# Shaping a minibinder against FliS

The target is the flagellar protein FliS from Chloroflexota.

Target sequence: MSNLLATQTYRANQVNGASPLDLLLMTYDAALIGCGQNNLSRTINALNLLRDSLDFSYDQEIALGFFRLYQYCADLARKGEFDEVATILRELRDAWAQVKEQYNPAQSLNNIAPSASPQQTPILAQLITAV

Starting binder sequence: MKKKKKVLKKQKKALVKLVKKFGGDSPLYKKAKKLLKELEEAEESGDSGIEEYLKKLFKFLYEFANKLFGKNFGYFKEKLKKFFEEEEEEEEEE

Structure prediction before any mutation:
């Protein structure tokens, strides 16, 4: 057994500790890298992951909107329109990145030490009740 | 400062585009529109608390992102881990 498995878990370990928004951004970035490489398989796999992970039980109209958006991007990628996919995804990715940057309830250093705000878990229930 | 105000305006524009992708009669969409209207009113009245309205909108969208994947969060994590593990195997070739 080589040590390749240990080095290959670096990004997997980032996923283990990631919030839903972190996963979203990581997956958008994976799709964008695929678009820049004209790599259909990578682009489609990332888009399908976003689409297949949607939960329709809370707000089905918004989930359906994102479902259709990811499907549309996948259709564009299949036509070779990677630049258009990248334009759409980058705009959304940047918006979500702004959300993460401005609201981070569980950052290890800055949100605990300089703020009087209580520590928040990365998951919905504590965010809703603690904040 | 001028740089901070320019960043906030850019952030607002990006968030408006995200909210507009939802459309329809969604209660979350209606809440997002209300927050945007409050932000616009604060901007016109001399920007008292503009950052607080932006923080409310960011919090709303953060909570929304969590609910967007809801019960499927575990599935999402496992599939993304596999995605990266397969990617790293492919990158070994030289």

Every structure and binding outcome described here is a computational prediction, not a measurement.

## Helix 4 and its junction with helix 3

The first variant combines G70->P and N72->W in a binder loop. G70 grazes target D55, while N72 rests on target S53 and hydrogen-bonds to the backbone of S53 and L54. Is this variant predicted to strengthen or weaken binding?

Prediction: It weakens binding greatly, and no reliable pose emerges. Rigid proline, bulky tryptophan or both may distort the turn. The starting design remains the parent sequence.

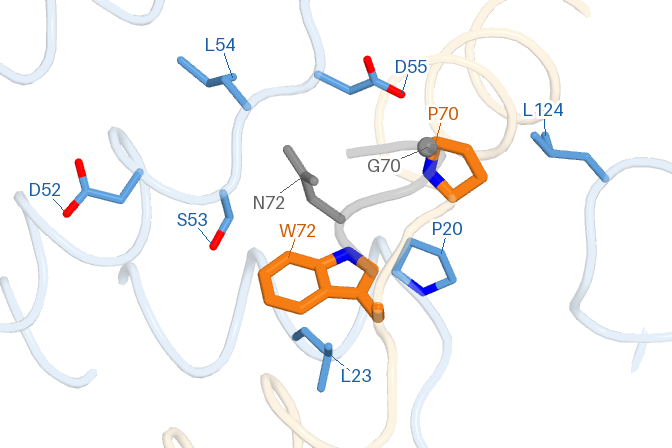
G70->P and N72->W on the parent's pose near target S53, L54 and D55, with old side chains gray, new ones orange and target residues blue. Each close-up shows one of several predicted models, with close polar atoms joined by dashes; a bond that most other predictions lack is treated as absent in the text.

Binder F69, in helix 3, lies against target L24, S53 and L54. Could F69->N cost the binder some of its modelled grip?

Prediction: Yes, the grip loosens, and the binder's placement becomes uncertain. A small polar amide probably cannot replace a ring nestled against leucines.

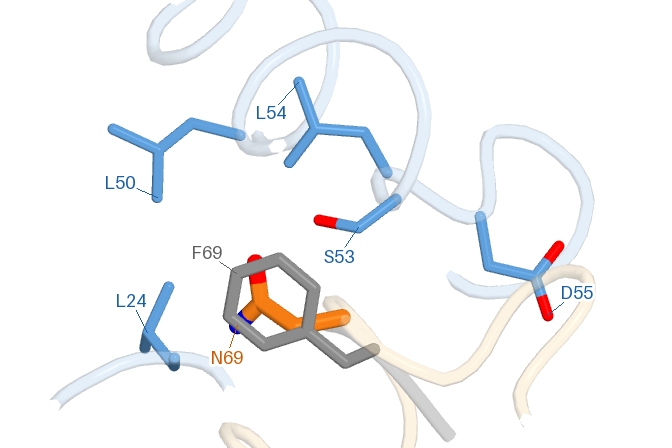
F69->N beside target L24, S53 and L54.

Binder E85, in helix 4, only brushes target Q8 and A12. Is E85->A expected to make the binder stickier?

Prediction: No, about equally sticky. Alanine makes no lasting contact, and binder Q11 and F64 lose touch with target Q98 and F66, respectively. The glutamate seems dispensable, but the edit is not kept.

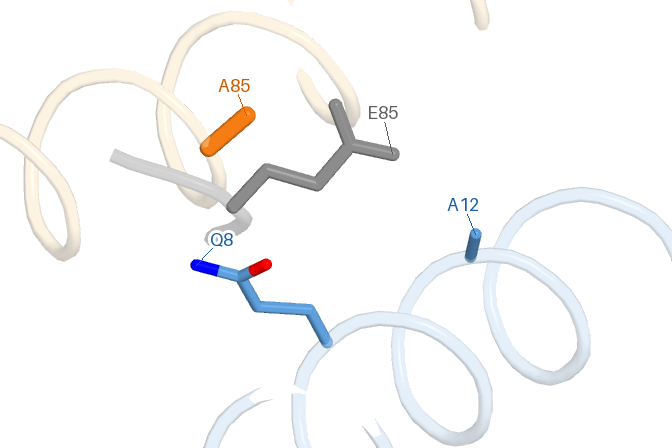
E85->A near target Q8 and A12.

## Around helices 1 and 2

The next variant combines L18->Y, F22->L and Y29->F. Binder L18 sits against target A95 and W96, binder F22 covers target I62 and F66, and binder Y29 skims that same I62. Is binding predicted to strengthen or weaken?

Prediction: It weakens, with no dependable pose. Tyrosine may crowd position 18, or leucine may underfill position 22, but the effects cannot be separated.

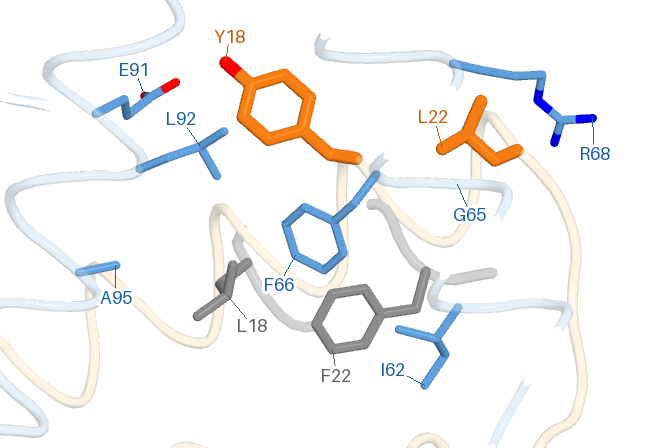
L18->Y and F22->L on the parent's pose, near target I62, F66, L92 and A95.

Binder L28, in helix 2, leans on target Y58, D59 and I62. Could L28->N loosen the predicted grip?

Prediction: No, the grip tightens. Asparagine hydrogen-bonds to target Y58 and D59, so a small amide probably suits this partly polar patch better than leucine. Other contacts rearrange, with binder L68 now reaching target Y58. This variant becomes the parent sequence.

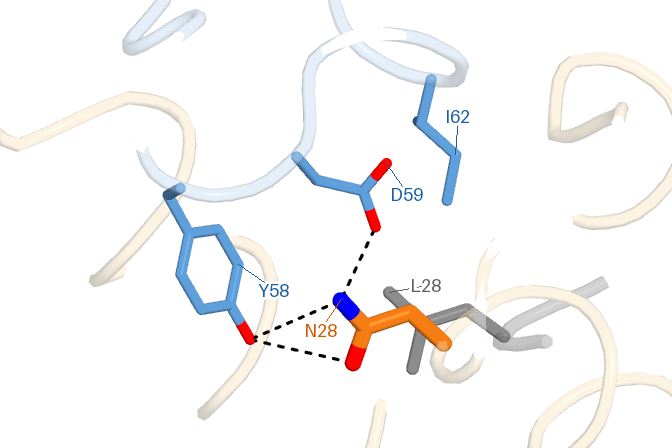
L28->N beside target Y58, D59 and I62.

Binder L18 contacts target A95 and W96, and binder D25, in the following loop, makes a backbone hydrogen bond to target E61. Do L18->A and D25->Y make the modelled binder stickier?

Prediction: No, far less sticky, and it finds no convincing pose. Alanine may leave a hydrophobic gap, though tyrosine could also disturb the loop.

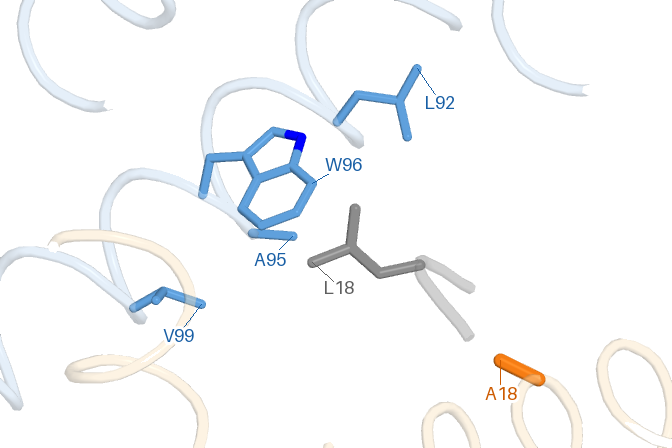
L18->A on the parent's pose, near target L92, A95, W96 and V99.

Binder G23, in the same loop, lightly touches target E61 and I62. Is G23->E predicted to strengthen or weaken binding?

Prediction: It weakens binding sharply. Glutamate finds no stable partner and the pose shifts, separating binder L18 from target A95 and W96, and binder K21 from target F66. The loop may need glycine's flexibility, or target E61 may repel the new charge.

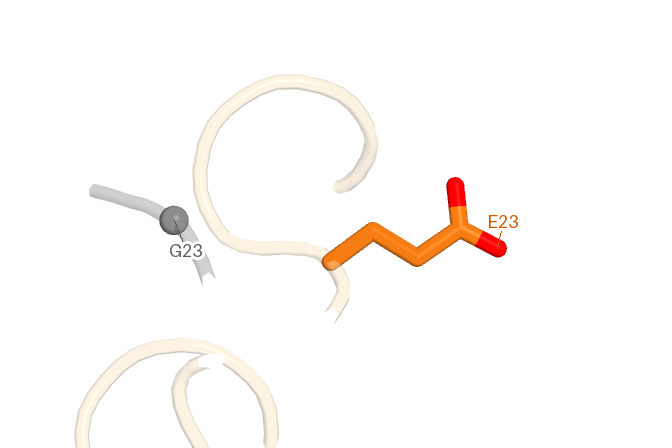
G23->E, with the parent binder laid onto the variant's pose.

Binder L8, in helix 1, and E93, in the tail, have no consistent target contacts. Could L8->I with E93->D cost the binder some predicted grip?

Prediction: No, the grip tightens. Neither new side chain engages the target, so the contacts do not explain the gain. Both edits enter the parent sequence.

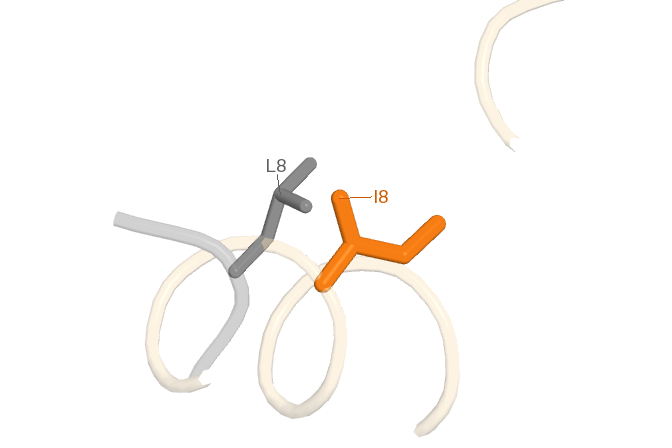
L8->I, with no target residue close enough to draw.

## Along helices 3 and 1

Binder F64, in helix 3, lies against target Y58, D59, I62 and W96, while binder E85 grazes target Q8 and A12. Are F64->I and E85->A expected to make the binder stickier?

Prediction: No, less sticky. Isoleucine only skims target Y58, alanine brushes target Q8, and binder N72 loses its hydrogen bond to target D52. Since E85->A alone was neutral earlier, losing the broad ring at position 64 is the likelier cause.

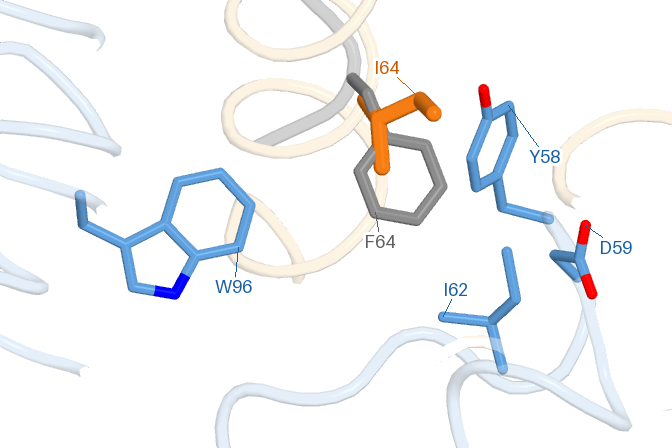
F64->I among target Y58, D59, I62 and W96.

Binder A14, in helix 1, rests on target A95. Is A14->S predicted to strengthen or weaken binding?

Prediction: Neither; binding stays about the same. Serine makes glancing contact with target A95 and Q98, and binder N66 gains a hydrogen bond to the backbone of target L21. Serine is probably small enough to fit, but the parent keeps alanine.

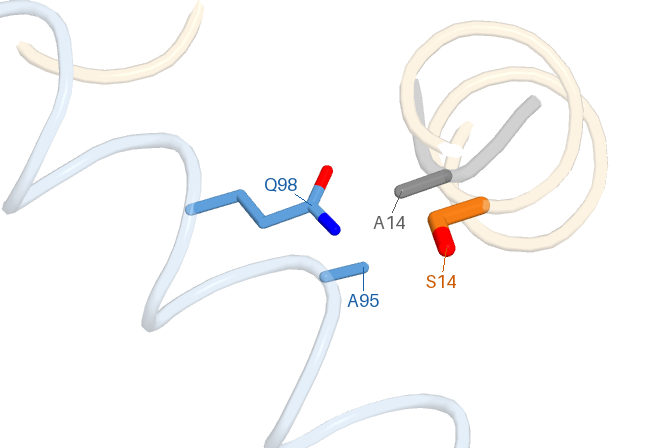
A14->S beside target A95 and Q98.

Binder K5, early in helix 1, has no regular partner on the target. Could the charge reversal K5->E loosen the modelled grip?

Prediction: No, the grip stays as before, probably because glutamate also lies outside the interface. Binder E88 picks up target Q8, while binder K79 releases target L49. The edit is not carried forward.

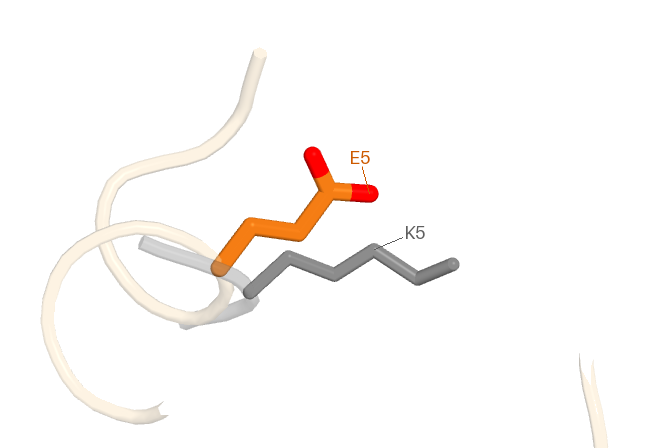
K5->E, with no target residue within drawing range.

## The aromatic side chains and their neighbours

Now consider F69->V, F76->K and F84->Y together. Binder F69 contacts target L24, S53 and L54. In helix 4, binder F76 meets target L23, T27 and L49, and binder F84 meets target R11, A12, V15 and M26. Is this variant predicted to be stickier?

Prediction: No, far less sticky, with no trustworthy pose. Lost hydrophobic packing is a plausible cause, though this variant alone cannot show which edit matters.

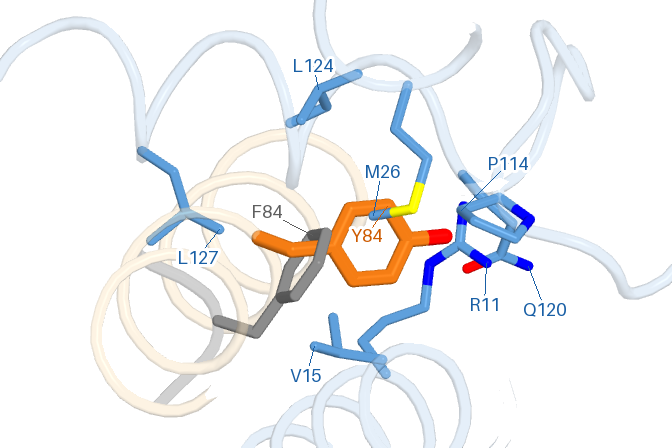
F84->Y on the parent's pose, near target R11, V15 and M26.

Binder N72, in the loop before helix 4, touches target S53 and hydrogen-bonds to the backbone of target D52 and L54. Is N72->R predicted to strengthen or weaken binding?

Prediction: Neither; binding is little changed. Arginine keeps the D52 bond, loses the L54 bond and lies against target S53 and D55. Binder K71 regains a backbone hydrogen bond to target D55, which may compensate. The parent retains asparagine.

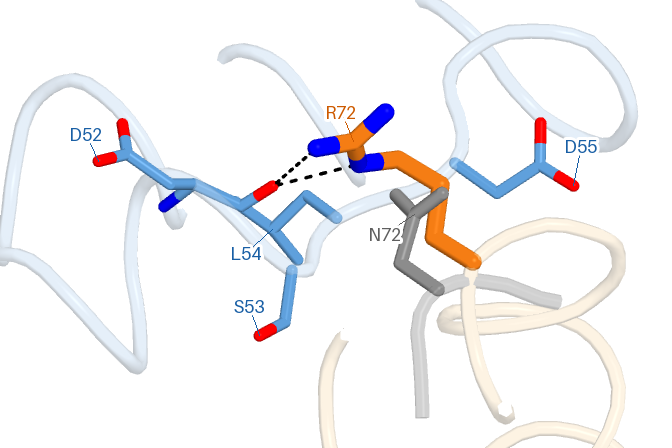
N72->R beside target D52, S53, L54 and D55.

Binder L15, in helix 1, just reaches target V99. Could L15->F cost the binder some of its computed grip?

Prediction: Yes, the grip loosens. Phenylalanine makes no lasting target contact, although binder K77 gains packing against target N16. The contacts offer little explanation; perhaps the ring disturbs the binder's own core.

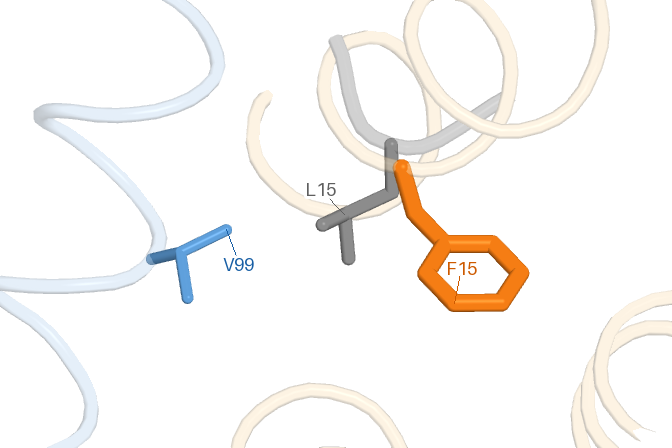
L15->F near target V99.

Another variant joins F22->N, L68->Q and F84->M. Binder F22 covers target I62 and F66, and binder F84 meets target R11, A12, V15 and M26. Binder L68, in helix 3, touches target L54, Y58 and A63 and pairs its backbone with that of target D55. Is the binder expected to become stickier?

Prediction: No, much less sticky. Asparagine only grazes target E61, and methionine finds no steady partner. Glutamine keeps the backbone pairing and adds a hydrogen bond to target D55, but loses target L54. The extra bond probably cannot repay the combined loss of nonpolar packing.

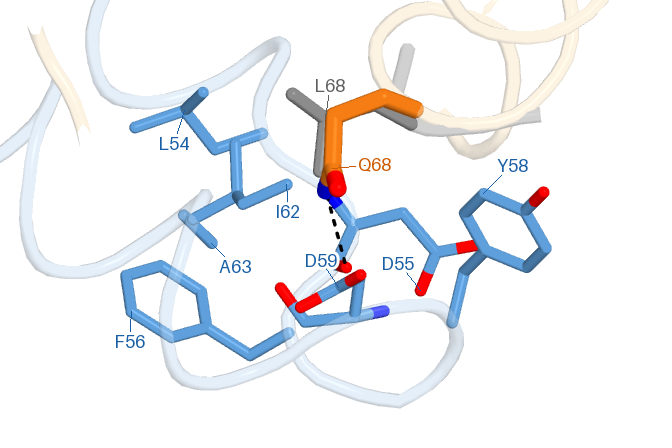
L68->Q among target L54, D55, Y58 and A63.

Binder K82, in helix 4, makes no persistent target contact. Is K82->A predicted to strengthen or weaken binding?

Prediction: Neither; binding stays about the same. Alanine is equally unengaged, suggesting that this position contributes little. The parent sequence is unchanged.

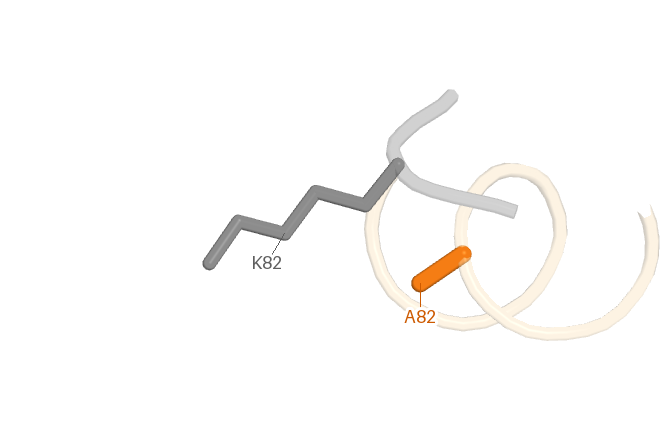
K82->A, with no target residue near enough to show.

In helix 4, binder F76 lies against target L23, T27 and L49, binder F84 meets target R11, A12, V15 and M26, and binder E88 has no stable partner. Could F76->K, F84->Y and E88->Y loosen the predicted grip?

Prediction: No, the grip tightens, and all three edits join the parent sequence. K76 lies along target L23, L49 and S53, probably using its hydrocarbon stem. Y84 touches target I33 and hydrogen-bonds to the backbone of target M26, a bond phenylalanine's ring cannot make. Y88 stays unengaged. Binder F69 also trades target S53 for F66 and W96.

No single edit can take the credit. However, the same edits at 76 and 84 fared badly alongside F69->V, which points to valine as the earlier problem, unless E88->Y makes the difference.

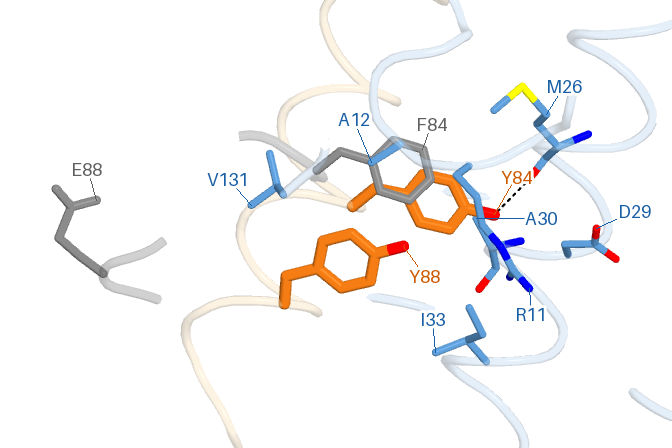
F84->Y and E88->Y near target R11, M26 and I33, with the parent binder laid onto the variant's pose.

Binder A14 rests on target A95 and Q98, and binder F58, in helix 3, spans target Q98, V99 and Q102. Do A14->K and F58->V make the modelled binder stickier?

Prediction: No, far less sticky, and no reliable pose remains. Lysine may crowd a snug site, valine may fall short of the target helix, or both.

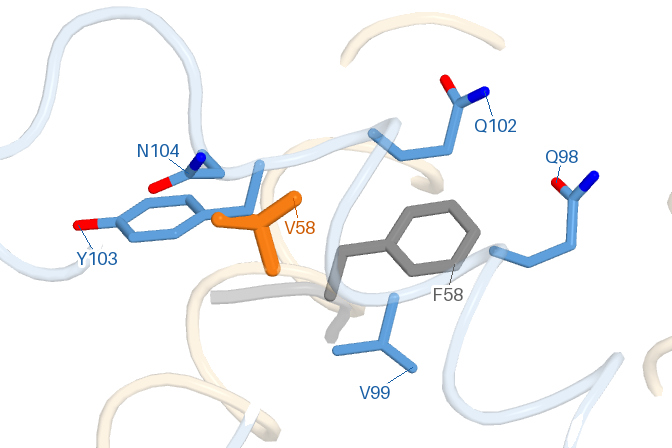
F58->V on the parent's pose, near target Q98, V99 and Q102.

## The whole interface

The best design carries L8->I, L28->N, F76->K, F84->Y, E88->Y and E93->D. It has a confidently modelled interface and is predicted to bind far better than the starting design.

Its sequence: MKKKKKVIKKQKKALVKLVKKFGGDSPNYKKAKKLLKELEEAEESGDSGIEEYLKKLFKFLYEFANKLFGKNFGYKKEKLKKFYEEEYEEEEDE

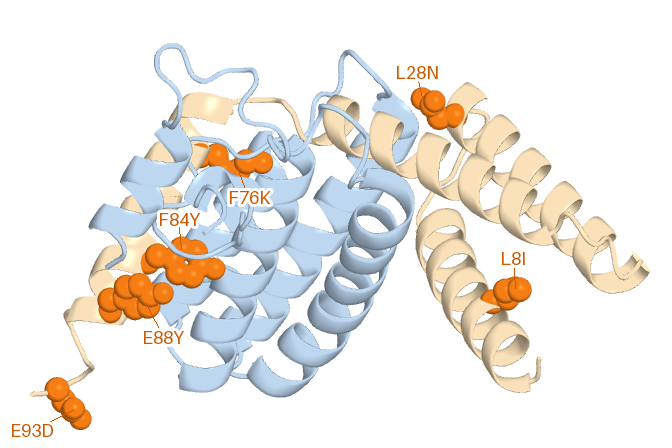
The final complex, with the target pale blue, the binder pale orange and side chains that differ from the start as orange spheres.

The predictions favor large hydrophobic side chains at the heart of the interface. The clearest cases are binder F69, against target L24, L54, F66, Y70 and W96, and binder F64, against target Y58 and I62. Binder L18, F22, F58 and L68 also appear worth keeping, though each was changed only alongside other edits.

Around that core, the predictions favor polar groups with a partner: binder N28 for target Y58 and D59, and asparagine or arginine at binder position 72 for the backbone of target D52. In helix 4 they favor binder K76, Y84 and Y88 as a set, with Y84 reaching the backbone of target M26. A small alanine or serine suits binder position 14, opposite target A95.

They disfavor shrinking the rings at binder positions 64 and 69, replacing binder G23 with glutamate, and enlarging binder L15 to phenylalanine.